# A minibinder against the strands and loops of ribonuclease H

## The starting interface

The target was ribonuclease H from Coemansia guatemalensis, and the binder was a 70-residue miniprotein.

Target sequence: MTIIYVDGSCVNVGTPNAVTAVGVYFGEGDRRNYSGKITGSIRDSNLAELEAVRRALIQLELDKPCDPNHLVIIRTDSQYAIDVVDKFSKAGARCPTSCCGVEYEIANDIVMRVRNLRCQVTLEKVRTNGGNTDHSMAHNLAIAAARA

Starting binder: GITIKLIPYKSDEGEDYVAVLIRRPDGTPADERDRREAIRRARREIREKGREVESIRVAMANILRIKLRP

Computed backbone of the complex, before any changes:
């Protein structure tokens, strides 16, 4: 079983200087850990959280799990990201290239990556009540990238 | 028929869960009939281990998430 913590962050929200970034945390010293700005025009914190899920899958693919009985849990504090991924997963796995909007592009890519993985992937809500140090590590990675 | 794998785990808040991984012989996504059958088998296994189900959710087409009573 693999647990991955993700965070999407936006600093300077609502200004021309808004920057979005992603943190992905697999564990201390894991080479798949990620800290990076989101390129392009994403300035929305919900879309940053959804992008963080996509990045977790990209990083997971660096050491592709080959076991169909291997469970991967992506932990996010974003109910929005969970709901979007759930909605697109139930839509019969169509990836309409004619969809407009960044949300559809990210969500379709997430669903396609999950389908192409041999392991099983699910999302889980994390509660950020001050006790979860592993989600805090993902948050710190995202904030560090946004401020770099 | 389908095959299932039960994976016990703890939520981020320390609650007891079981993930039920569903596989079809042809590798296609599980349908509602498959998920109902998986629920029946999982409830039996959980009960046989002396545990009680609090709730069941469909997490993904092939994954159920079962919360256990404390």

All structures were modelled, and the effect of each mutation was inferred from the predicted interface rather than measured.

The binder sat against the target's strands and adjoining loops. On its first strand, K5 touched target N69, I7 touched target L71, and Y9 lay against target M1 and I73 while hydrogen-bonding to target E124. Binder D12, in the next loop, formed a salt bridge with target R75. At the other side, binder L21 and I63 met target Q120. Each mutant was compared with its parent, the best design up to that point.

## The sheet facing target N69, L71 and E124

Binding with A19R was predicted to worsen. The alanine, on binder strand 2, had only grazed target L71. Arginine packed against it and formed a salt bridge with target E124, but binder Y9 lost target M1 and I73, and K5 lost target N69. The long side chain may have made room at its neighbours' expense.

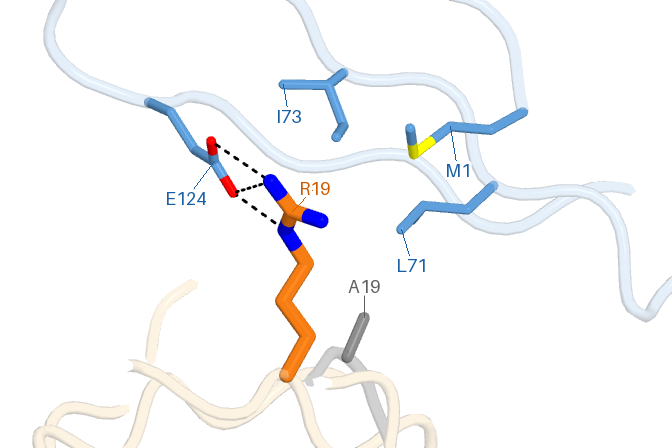
Binder A19R with target M1, L71, I73 and E124, showing the old side chain in gray, the new one in orange and target residues in blue. Only one of the repeated predictions is pictured each time, with dashes for its possible hydrogen bonds; a bond that most other predictions lack is treated as absent in the text.

In terms of predicted binding, A19L with A59F was far inferior to the parent. Both alanines had been at the limit of contact, A19 with target L71 and A59, on strand 3, with target D86 and T122. The mutant could not be placed reliably on the target. Crowding was plausible, but the two mutations could not be separated here.

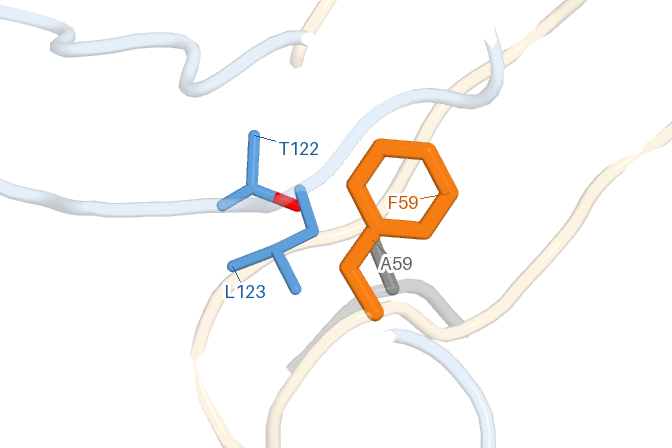
Binder A59F near target T122 and L123, with the mutant laid onto the parent's pose.

The predicted affinity conferred by K5P roughly equalled the parent's. Proline still touched target N69, suggesting that this contact did not need lysine's charge. Binder Y9 lost its hydrogen bond to target E124, while Y9 and A19 gained packing on target L71, perhaps in compensation. The parent was kept.

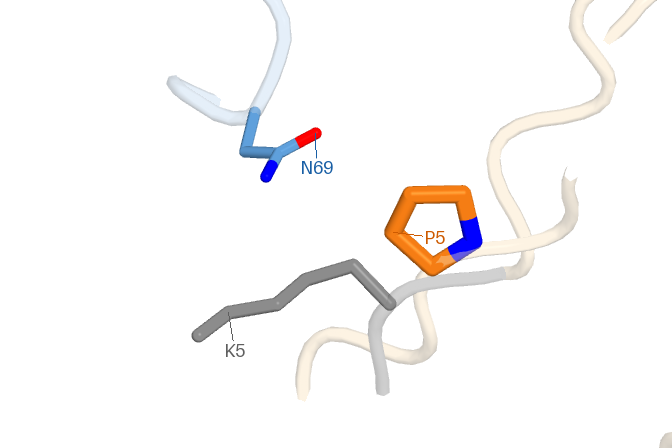
Binder K5P beside target N69.

Modelled binding with A19L alone worsened sharply, and no dependable pose emerged. Leucine might seem a natural partner for target L71, but the gap above the alanine was probably too small for a branched side chain. This mutation was enough to account for the earlier double mutant's result.

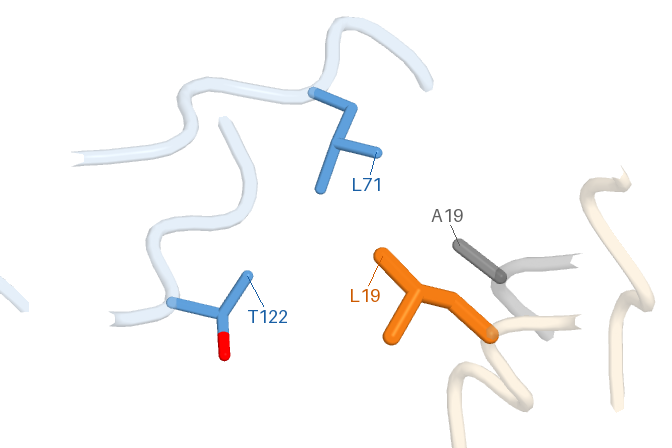
Binder A19L near target L71 and T122.

R65Y was expected to make the binder far inferior to the parent. The arginine, on strand 4, had hydrogen-bonded to the backbone of target L123. With tyrosine the binding position became uncertain, possibly because a rigid, neutral ring could not replace a flexible cation next to acidic target E124.

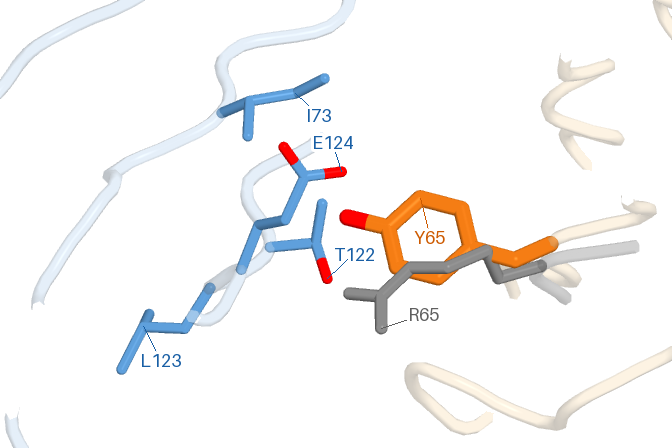
Binder R65Y near target I73, T122, L123 and E124.

## The flanks at target Q120 and R127

The computed affinity conferred by L21I with N62Q exceeded the parent's. Isoleucine, which suits a strand, kept leucine's packing on target N69 and Q120. In the binder loop at 62, asparagine had hardly reached target Q120, whereas glutamine, one carbon longer, hydrogen-bonded to it. Either mutation could have contributed, and both were carried into the new parent.

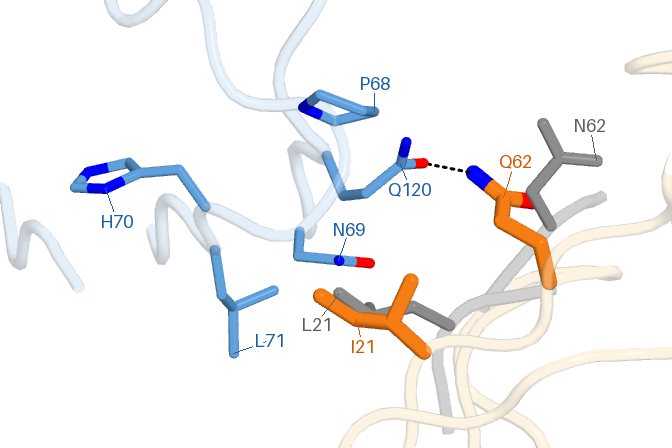
Binder L21I and N62Q with target P68, N69, H70, L71 and Q120.

Binding with E13R and A59G was predicted to worsen. Loop residue 13 still lay against target R127, now pairing like charges, and glycine remained as marginal to target T122 as alanine had been. Binder D12 and Q62 lost their hydrogen bonds to target Y5 and Q120, respectively. Repulsion or a strand loosened by glycine could each have been responsible.

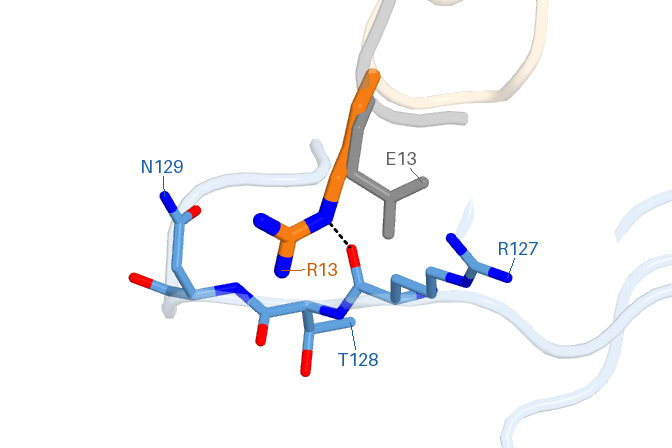
Binder E13R with target R127, T128 and N129.

## The sheet and its bordering loops

For predicted binding, Y9F left the binder far inferior to the parent. Phenylalanine kept the packing on target M1 and I73 but lacked the hydroxyl that bonded to target E124. New contacts from binder M60 to target V85, S89 and V114 did not compensate. The hydroxyl appeared important, although K5P had lost the same bond without an evident net cost.

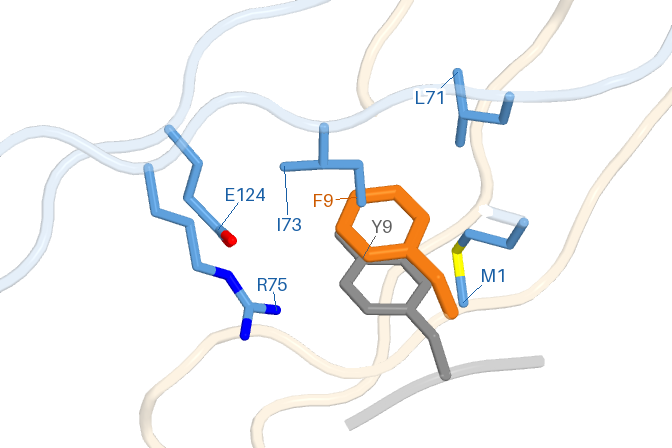
Binder Y9F with target M1, L71, I73, R75 and E124.

The predicted affinity conferred by A19E trailed the parent's by a wide margin, with no trustworthy pose. Glutamate would have brought bulk and negative charge close to hydrophobic target L71 and acidic E124. Position 19 seemed short of room, with arginine perhaps suffering less because it could bend toward a salt bridge.

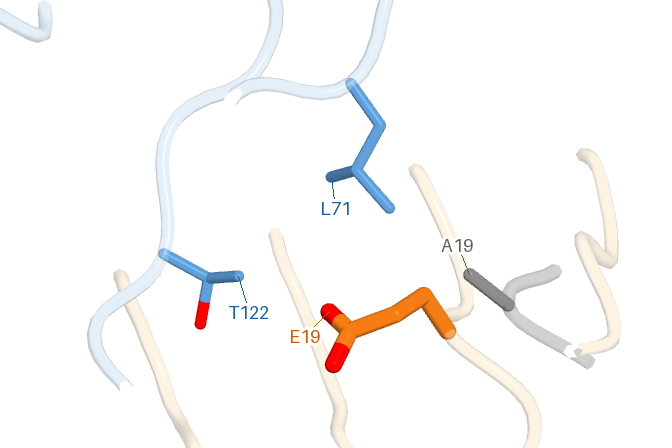
Binder A19E near target L71 and T122.

Modelled binding with S11D and R23Q held about level. Aspartate, like serine, scarcely met target R75 and E124. On strand 2, glutamine replaced arginine's packing on target P68 with hydrogen bonds to that residue's backbone and to target N69. Binder D12 traded its bonds to target Y5 and N132 for one to the R127 backbone. Neither mutation was kept.

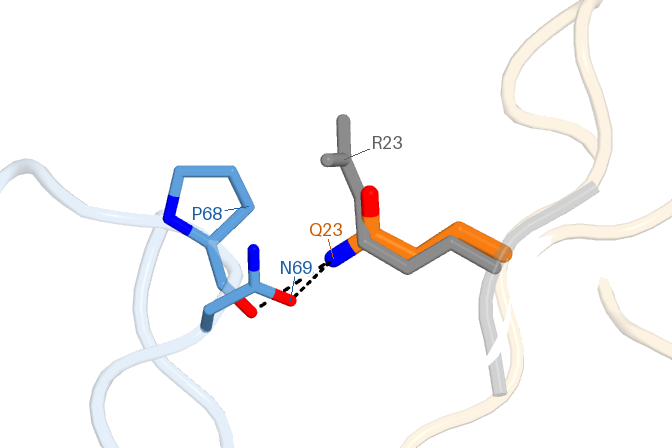
Binder R23Q with target P68 and N69.

E13V was expected to make the binder superior to the parent. Valine packed on target R127 as glutamate had. Binder D12 gave up its side-chain bonds to target Y5 and N132, bonded to the R127 backbone, and used its own backbone to reach N132, though it also came close to the like charge of target E124. Valine may have settled the loop, but the contacts did not clearly explain the gain. This mutant became the parent.

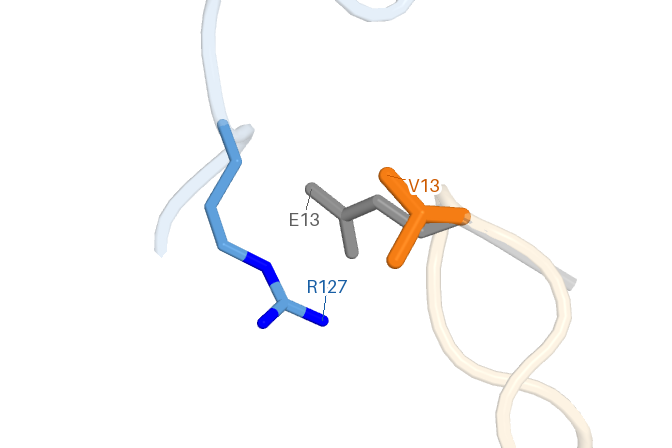
Binder E13V beside target R127.

## The side toward the target helices

The computed affinity conferred by M60F with I63M fell far below the parent's. On strand 3, methionine had only brushed the target, while phenylalanine packed on target V85, S89, V111, V114 and V121. On strand 4, residue 63 exchanged target Q120 for L71 and T122. Binder D12 lost its bond to target N132, so the broader hydrophobic contact may have pulled the binder out of position.

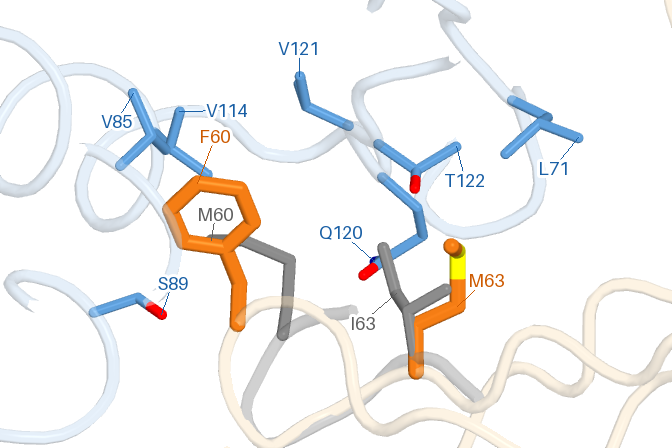
Binder M60F and I63M with target L71, V85, S89, V114, Q120, V121 and T122, with the parent laid onto the mutant's pose.

## Around target R75, E124 and R127

Binding with K5L and S11W was predicted to worsen greatly. Leucine kept the contact with target N69. Tryptophan spread across target R75 and E124 through R127, where serine had made little contact. Binder D12 lost its packing on R75 and its bond to the R127 backbone, suggesting displacement by the ring, though S11W was not tested alone.

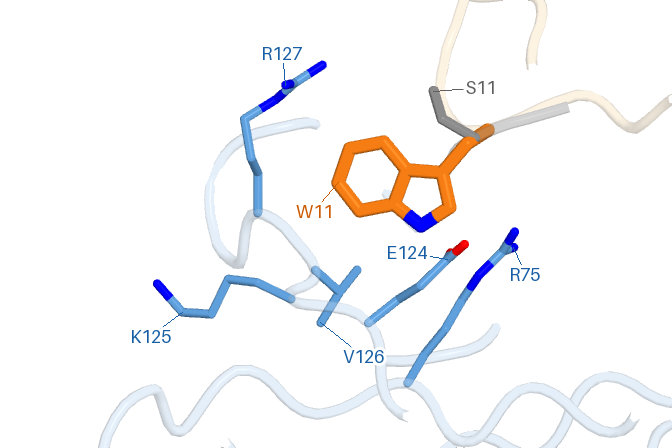
Binder S11W with target R75, E124, K125, V126 and R127.

In modelled binding, Y9F with S11T was far inferior to the parent. Threonine packed on target E124, but residue 9 again lost its hydrogen bond there, and binder D12 no longer packed on target R75. Y9F alone had been very costly in an earlier parent, so threonine's own effect remained unclear.

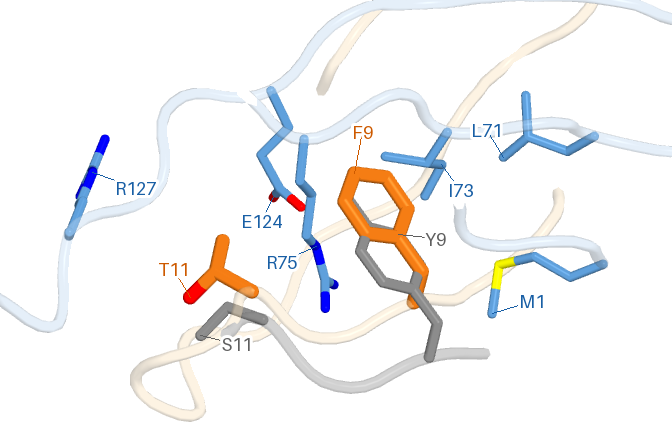
Binder Y9F and S11T with target M1, L71, I73, R75, E124 and R127.

The predicted affinity conferred by E15W trailed the parent's. In this parent, the glutamate on strand 2 formed a salt bridge with target R127. Tryptophan found no stable contact, and binder D12 lost its backbone bond to target N132. The charge pair probably helped hold this edge down.

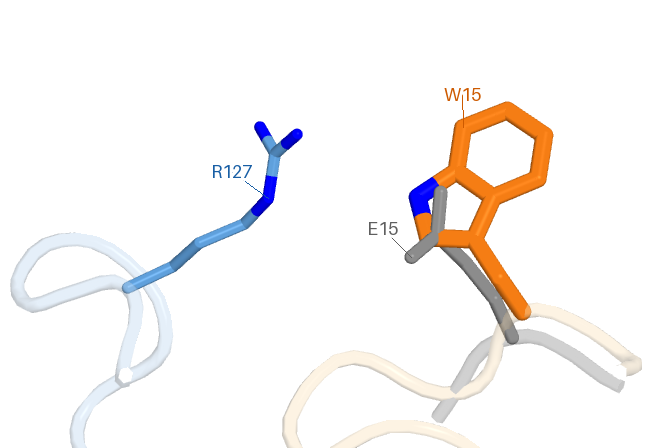
Binder E15W near target R127.

Computed binding with D12Y worsened steeply. Tyrosine kept the packing on target R75 and V126, added target Y5, and bonded through its backbone to target E124. However, aspartate's bonds to target R127 and N132 disappeared, as did binder Y9's bond to E124 and the contacts of binder V13 and E15 with R127. A small acid apparently fitted between these arginines better than a ring.

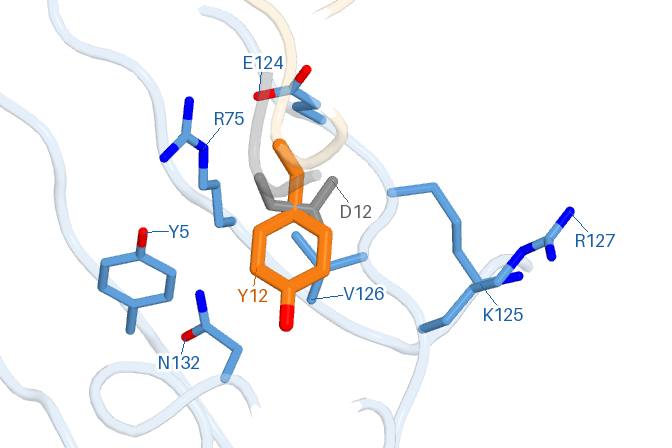
Binder D12Y with target Y5, R75, E124, K125, V126, R127 and N132.

E15G with R65Q was expected to make the binder far inferior to the parent. Two salt bridges were removed, from binder E15 to target R127 and from binder R65, as now modelled, to target E124. Glycine made no lasting contact, while glutamine hydrogen-bonded to target T122 and the L123 backbone. Neutral bonds seemed a poor exchange, though each mutation's share was unknown.

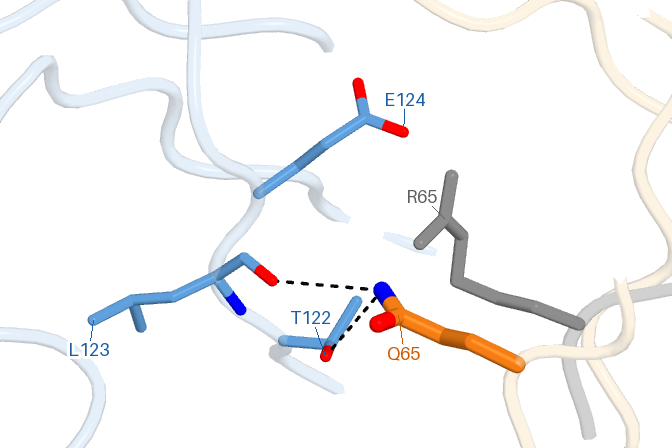
Binder R65Q with target T122, L123 and E124.

## Around target Q120 and D86

The predicted affinity conferred by I21V with A59R trailed the parent's. The shorter valine kept target Q120 but lost N69. Arginine packed on target I82 and formed a salt bridge with target D86, neither of which the parent's alanine reached. Binder Q62 and I63 both lost target Q120, which may have outweighed the new contacts.

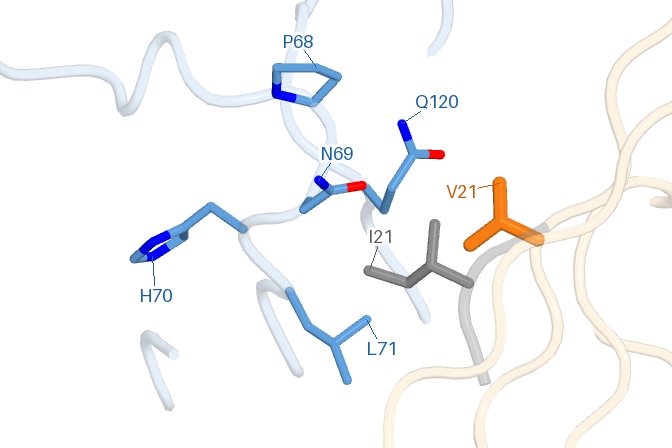
Binder I21V with target P68, N69, H70, L71 and Q120.

## The interface as a whole

The best design carried E13V, L21I and N62Q. It was predicted to bind far better than the starting design, with a confidently modelled interface.

Final binder: GITIKLIPYKSDVGEDYVAVIIRRPDGTPADERDRREAIRRARREIREKGREVESIRVAMAQILRIKLRP

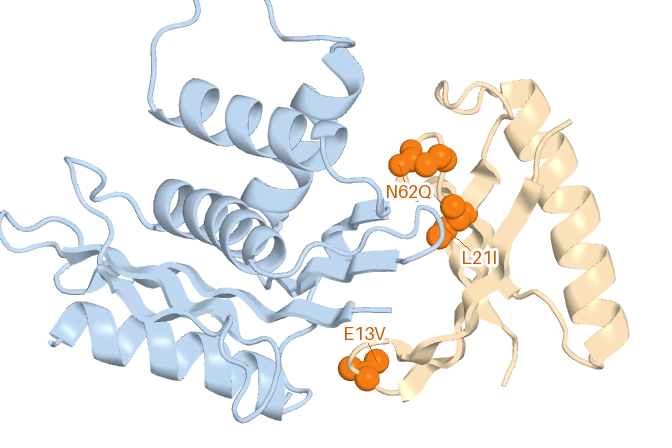
The final complex, with the target in pale blue, the binder in pale orange and the side chains that differ from the start as orange spheres.

The predictions favored tyrosine at binder position 9, packing on target M1 and I73 with its hydroxyl toward target E124, and arginine at 65 as a partner for the same glutamate. Along the target's R75 and R127 edge, they favored a small acid at 12, valine at 13 and an acid at 15. Around target Q120, they favored isoleucine at 21 together with glutamine at 62, alongside the original I63. Binder positions 5 and 23 appeared more tolerant.

The predictions disfavored enlarging binder A19, placing a ring at 12 or removing the charge pairs. Mutants with large residues at 11, 59 or 60 also fared poorly, although each carried a second mutation. Added contact toward the target's helices never came with better predicted binding, so the models favored a close fit along its strands and loops.